Student: An arginine with two greasy binder side chains resting against it marks this site on UPF0102 protein SAMN05216343_10914, from Oscillospiraceae.

The target is: MSARDLGNRGEAETANYLRRRGYTLLASQWRCRFGELDLVAQDPAGTLCFVEVKLRSGTEYGLPREFVGVRKQERLRAAAACYLSTHQLDSPCRFDVAEVYTDEKHSVVRLEYLENAFE

The starting 74-residue minibinder is: MSLIEKLIEAQSRLIERFAKREKEVGEEILKFMKRLEKSGEIKKDSEAYKAYRRLLAKLKVLMPKAVKKFFEEQ

Backbone model:
């Protein structure tokens, strides 16, 4: 299974997780000149959530998570601003991380969702 | 479009073009927004007010600390 297929499966599982929790999925793999947003969702309160999906192996479960690096954060902020402009939105926003754990057969065995992973 | 709305949208386009490179551009736009708010020229429920809110939403995403400080000074 290719890395692209694993990434798409992780995003699909995250989208399902969010739908089950009442989020509305607005976009996936949304691109602008400044970067890409893995998922864009809106929570039941109307907050726009820009969700970064990170694949982790089952052996990483329980280990300290790695934060989103500062340069990646900058690209995500620029892409999010671009999203707001493109859709003429004034919604409150946040940046979330979904950690998707897979076993050695690349099946998703756990998803941990981190609200407000960075400001 | 009113003159005030045009100015706000021009600032919005400016910050979008320079967001990842130019902290100073963002700070000048916040100064502009502060002067505009003090002037009382933005009428509630106007198109200018809507444009102001959209610019503010983008600034909150791009420079959250500076915007937080802006609100603390109000």
């Amino acid at each position: 299974m290719s890395a692209r297929d694993l990434g798409n499966r992780g995003e699909a599982e995250t989208a399902n997780y969010l739908r089950r929790r009442g989020y509305t999925l607005l976009a996936s793999q949304w691109r602008c000149r400044f970067g890409e947003l893995d998922l864009v969702a809106q929570d039941p309160a109307g907050t726009l959530c820009f969700v970064e999906v990170k694949l982790r192996s089952g052996t990483e479960y329980g280990l300290p998570r790695e934060f989103v690096g500062v340069r990646k954060q900058e690209r995500l902020r620029a892409a999010a601003a671009c999203y707001l402009s493109t859709h003429q939105l004034d919604s409150p926003c946040r940046f979330d991380v979904a950690e998707v754990y897979t076993d050695e057969k690349h099946s998703v065995v756990r998803l941990e969702y981190l609200e407000n992973a960075f400001e | 479009m009113s003159l005030i709305e045009k100015l706000i949208e021009a600032q919005s386009r400016l910050i979008e073009r320079f967001a990842k490179r130019e902290k100073e551009v963002g700070e000048e736009i916040l100064k502009f927004m502060k002067r505009l708010e003090k002037s009382g020229e933005i009428k509630k429920d106007s198109e200018a007010y809507k444009a102001y809110r959209r610019l503010l939403a983008k600034l909150k995403v791009l420079m959250p600390k500076a915007v937080k400080k802006f609100f603390e000074e109000q």

Tutor: The structures and the effect of every swap are inferred from computation, not measured.

Student: The first step is E16R with L62A. Binder Glu16 hydrogen-bonds to target Ser85, and Leu62 rests on target Arg77 and Ala81. What happens to the predicted strength of the complex?

Tutor: It falls sharply, and no reliable pose emerges. Reversing a charge and shrinking a hydrophobic contact could each contribute.

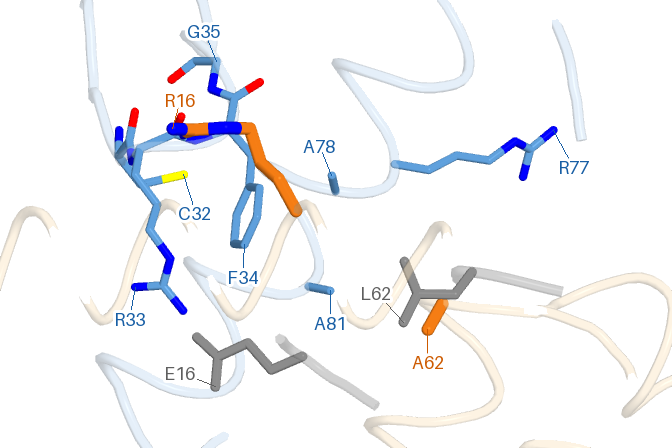
E16R and L62A are overlaid on the earlier pose near target Phe34, Arg77 and Ala81, with old side chains gray, new ones orange and target residues blue. Here and below, any dashes link polar atoms that lie close in one sampled model; the text goes by what most predictions agree on, which may be fewer bonds.

Student: Binder Val61 touches target Arg77, Ala80, Cys93 and Phe95, and Pro64 meets target Glu119. After V61Y with P64Q, does predicted binding go down?

Tutor: Yes, steeply, leaving the placement uncertain. Tyrosine may crowd valine's niche, or helix 4 may need proline's rigidity.

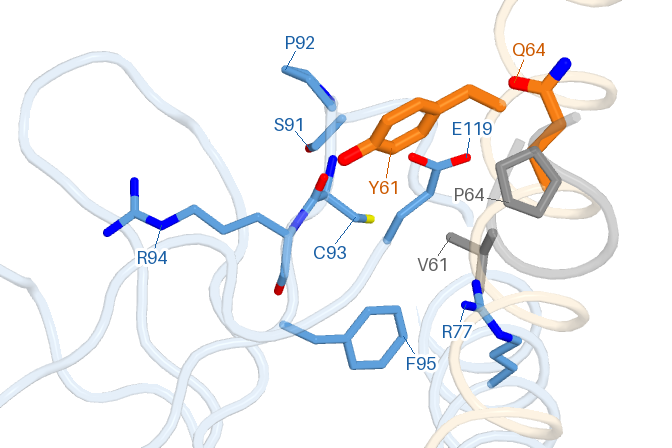
V61Y and P64Q are overlaid on the earlier pose near target Cys93, Phe95 and Glu119.

Student: R53A with V61L changes that valine and binder Arg53, which forms a salt bridge with target Asp90. Is an improvement predicted?

Tutor: No, a large setback, with no dependable pose. Losing the charge pair could explain it, as could leucine's extra bulk.

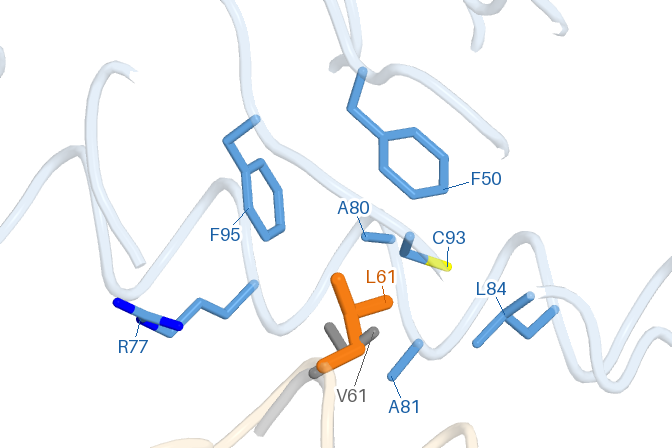
V61L is overlaid on the earlier pose among target Ala80, Cys93 and Phe95.

Student: R54L with V61F replaces the same valine and binder Arg54, which hydrogen-bonds to target Gln88. Is this a poorer binder in the model?

Tutor: Yes, far poorer, and its position is unresolved. Three larger replacements for Val61 now suggest a tight space, though each comes with another swap.

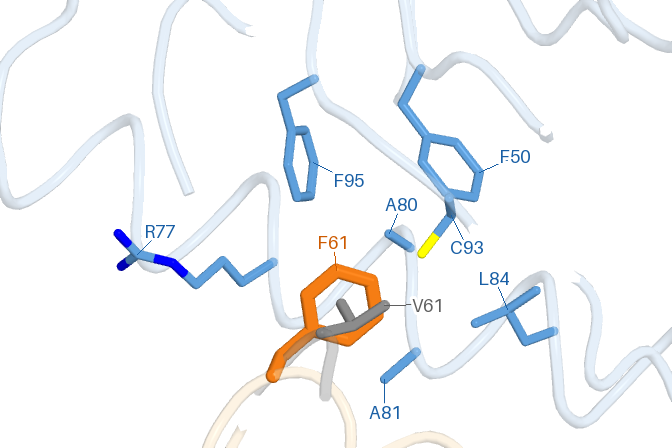
V61F appears among target Ala80, Cys93 and Phe95.

Student: Binder Lys58 lies against target Ala81 and Leu84 and hydrogen-bonds to Ser85. What does K58T, with P64Q beside target Glu119, do to modelled binding?

Tutor: It weakens it greatly, and no clear arrangement remains. Threonine may be too short for that surface, and it suits helices poorly.

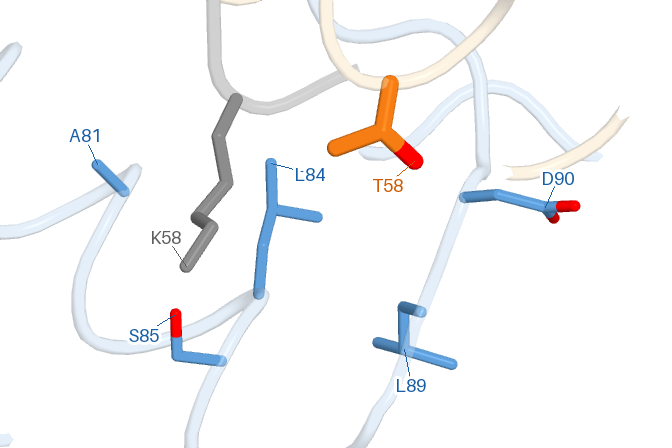
K58T is overlaid on the earlier pose near target Ala81, Leu84 and Ser85.

Student: L62K with K65L changes the leucine on target Arg77 and Ala81, plus a lysine with no steady partner. Does expected binding drop?

Tutor: Yes, a long way, without a trustworthy pose. A positive charge beside target Arg77 is a plausible cause.

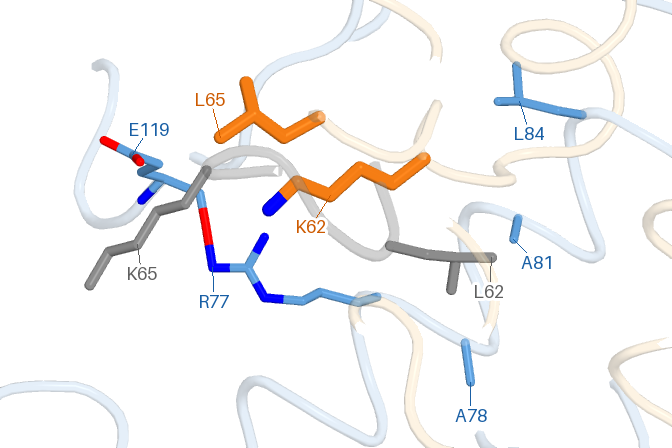
L62K and K65L are overlaid on the earlier pose with target Arg77, Ala81 and Glu119.

Student: R54V with K68R changes the arginine on target Gln88 and another lysine lacking steady contact. Is this predicted to improve on the start?

Tutor: Yes, and both swaps carry forward into the best design so far. Binder Val54 still touches target Gln88, and Arg68 forms a salt bridge with target Glu119, perhaps through arginine's longer reach. Binder Glu16 and Lys58 gain packing on target Phe34 and Ser85 respectively, while Val61 loses target Ala80. Neither swap can take sole credit.

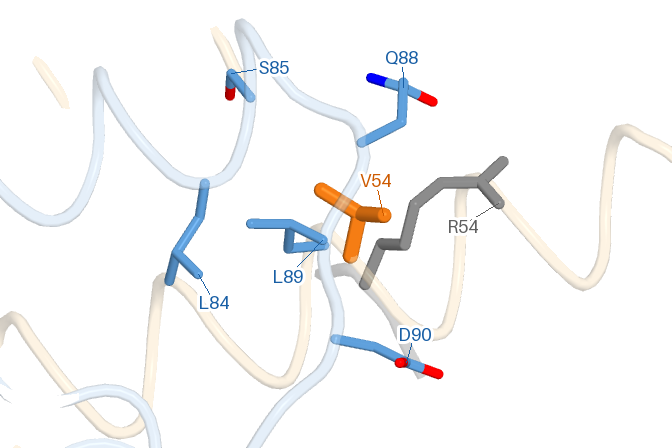
R54V appears beside target Gln88, Leu89 and Asp90.

Student: Binder Lys50 leans on target Gln88, and Pro64 on target Glu119. Is K50S with P64Y predicted to bind more poorly than the best design so far?

Tutor: Yes, much more poorly, with no settled pose. Losing proline is again a suspect, but so is shortening the lysine.

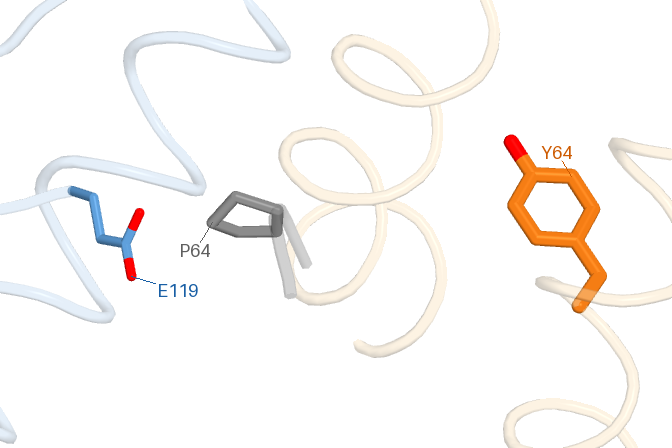
P64Y is overlaid on the earlier pose beside target Glu119.

Student: V54A with R68H alters the contacts with target Gln88 and Glu119. What does that do to the computed strength?

Tutor: It weakens it severely, and the docking becomes uncertain. Alanine offers less surface, and the shorter, mostly neutral histidine probably cannot maintain the salt bridge.

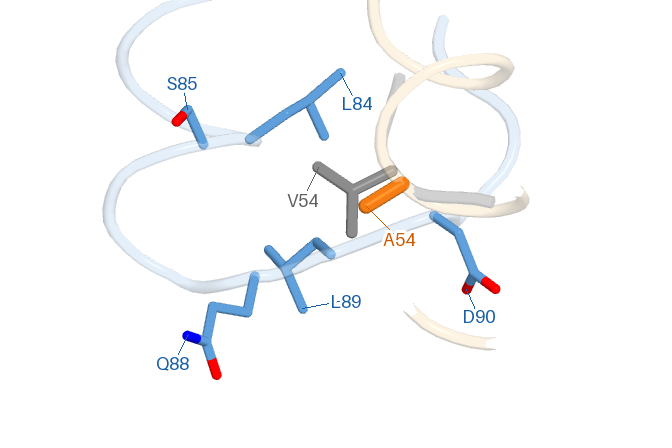
V54A appears near target Gln88 and Leu89.

Student: Binder Glu16 now touches target Phe34 and Ser85, while Leu62 still meets target Arg77 and Ala81. After E16L with L62Q, does predicted binding fall?

Tutor: Yes, heavily. Binder Leu16 has no steady partner, and Gln62 keeps only target Ala81. The lost hydrogen bond and reduced packing may both matter.

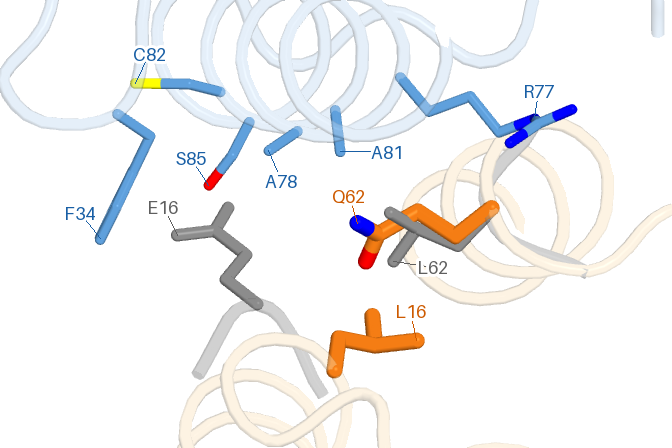
E16L and L62Q appear with target Phe34, Arg77, Ala81 and Ser85.

Student: R53N with P64R replaces the partners of target Asp90 and Glu119. Should we expect an improvement?

Tutor: No, a big move backward, with no reliable placement. Asparagine cannot supply the charge that target Asp90 seems to favor, and the proline is gone too.

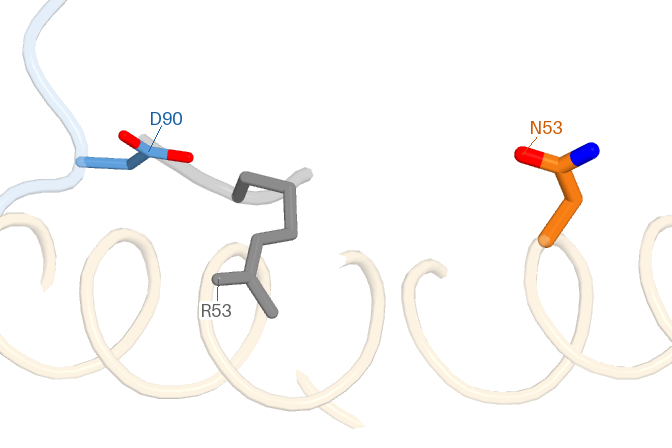
R53N is overlaid on the earlier pose beside target Asp90.

Student: K58Y with P64N changes that proline and the lysine on target Ala81, Leu84 and Ser85. Is the modelled binder poorer?

Tutor: Yes, by a wide margin. The ring may fit badly or the backbone may loosen, but there is no dependable pose to tell us.

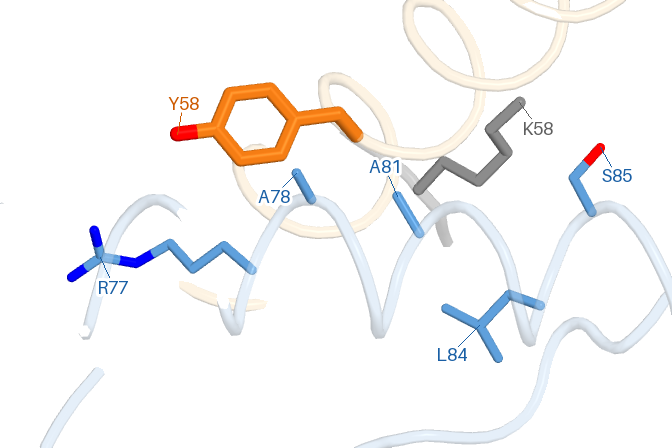
K58Y appears against target Ala81, Leu84 and Ser85.

Student: K58I with A66L changes the same lysine and an alanine without steady target contact. What happens to predicted binding?

Tutor: It strengthens greatly, and both swaps join the best design so far. Binder Ile58 nestles against target Leu84 and Ser85. On helix 1, Gln11 gains hydrogen bonds to target Ser85 and Gln88, and Ile15 reaches target Phe34, while positions 16 and 58 lose their hydrogen bonds to Ser85. A compact hydrophobic residue may let that helix settle better, though Leu66, still without a steady target partner, could help from within the binder.

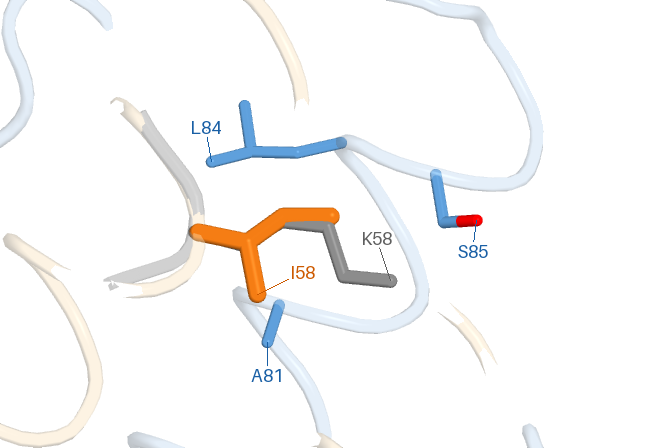
K58I appears beside target Ala81, Leu84 and Ser85.

Student: Binder Ile15 touches target Phe34, Ala81 and Cys82, and Arg21 pairs with target Glu74 near the like-charged Arg71. After I15W with R21Q, does computed binding go down?

Tutor: Yes, far down. Binder Trp15 keeps target Phe34 and Cys82 but loses Ala81, and Gln21 makes a hydrogen bond to target Glu74 in place of the salt bridge. Any relief from repulsion seems outweighed by poorer fit or lost attraction.

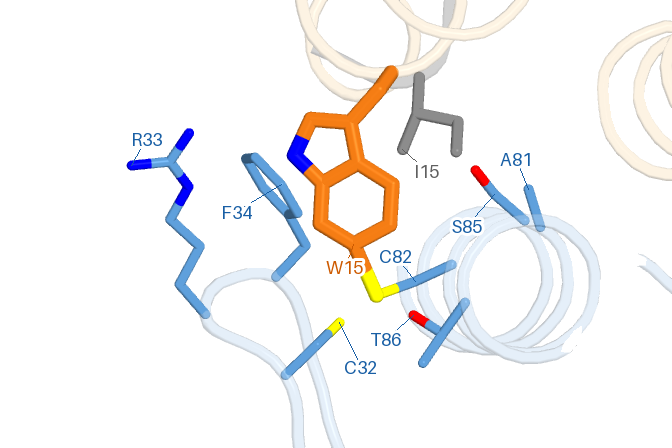
I15W appears among target Phe34, Ala81 and Cys82.

Student: Binder Ala57 sits against target Asp90, and Leu62 against target Arg77 and Ala81. Is A57H with L62W a predicted improvement?

Tutor: No, it is far worse, and the binder shifts. His57 contacts target Leu84 and hydrogen-bonds to Ser85 and the Leu89 backbone, while Trp62 lies on target Glu74 and Arg77. Binder Met1 now meets target Arg33, and binder Glu5 and Ile8 replace Ile15 on target Phe34. Binder Gln11 loses its hydrogen bonds. The added bulk probably forces a less favorable seating.

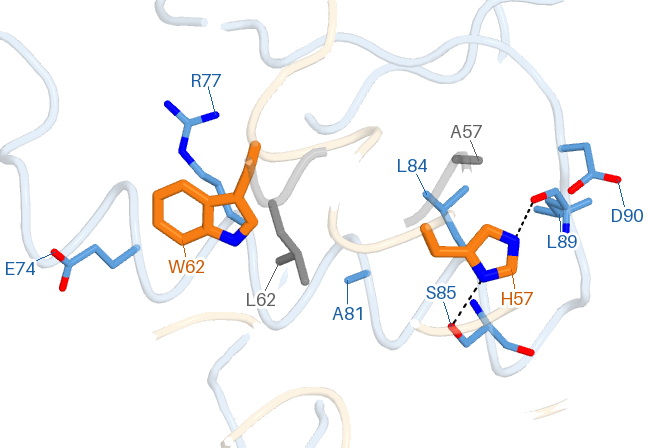
A57H and L62W appear with target Glu74, Arg77, Leu84 and Ser85.

Student: Binder Lys50 now only grazes target Gln88 and Asp90, while Arg53 keeps its salt bridge. Is K50N with R53V expected to bind more poorly?

Tutor: Yes, far more poorly, with no convincing pose. Losing the bridge to target Asp90 is the likelier cause, though it is not isolated.

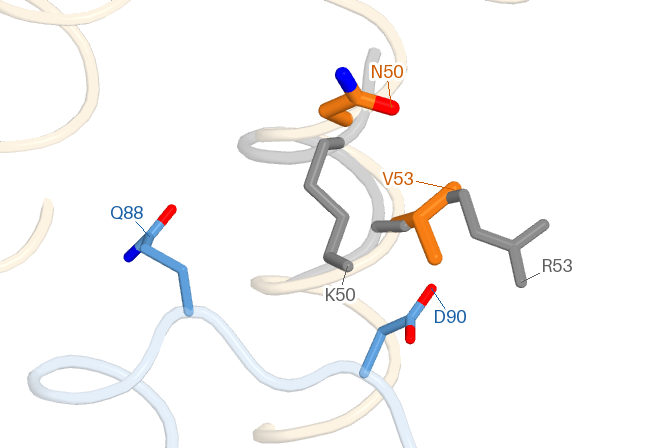
K50N and R53V are overlaid on the earlier pose near target Gln88 and Asp90.

Student: Which design comes out best overall?

Tutor: The one carrying R54V, K58I, A66L and K68R. It has a confidently modelled interface and is predicted to bind far better than the start.

Its sequence is: MSLIEKLIEAQSRLIERFAKREKEVGEEILKFMKRLEKSGEIKKDSEAYKAYRVLLAILKVLMPKLVRKFFEEQ

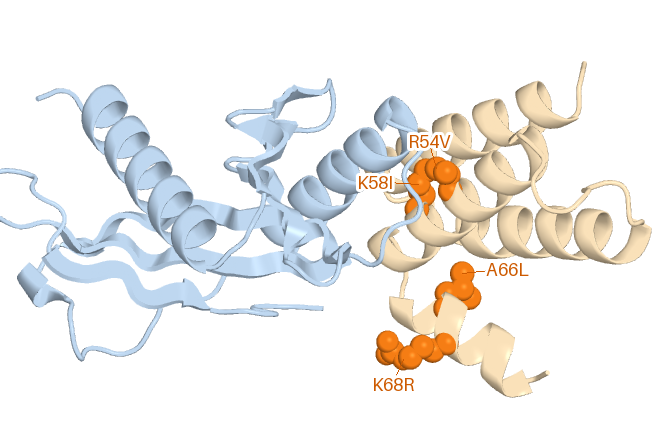
The final complex shows the target in pale blue and the binder in pale orange, with side chains changed from the start as orange spheres.

Student: What does this target want from a binder?

Tutor: The predictions favor a hydrophobic center of modest side chains. Binder Ile58 covers target Leu84 and Ser85, Val61 fits against target Arg77, Cys93 and Phe95, Leu62 meets target Arg77 and Ala81, and Ile15 reaches target Phe34. At the edge, they favor Val54 on target Gln88, a small Ala57 on target Asp90, and Pro64 by target Glu119.

Around that center they favor matched polar partners: binder Arg53 for target Asp90, Arg68 for target Glu119, Arg21 and Lys23 for target Glu74, Glu16 for target Arg33, and Gln11 for target Ser85 and Gln88.

They disfavor variants with bulky rings at binder positions 15, 57, 58, 61 or 62, polar residues at 62, or replacements for Arg53 or Pro64. Because every step pairs two swaps, each preference at a single position remains an inference.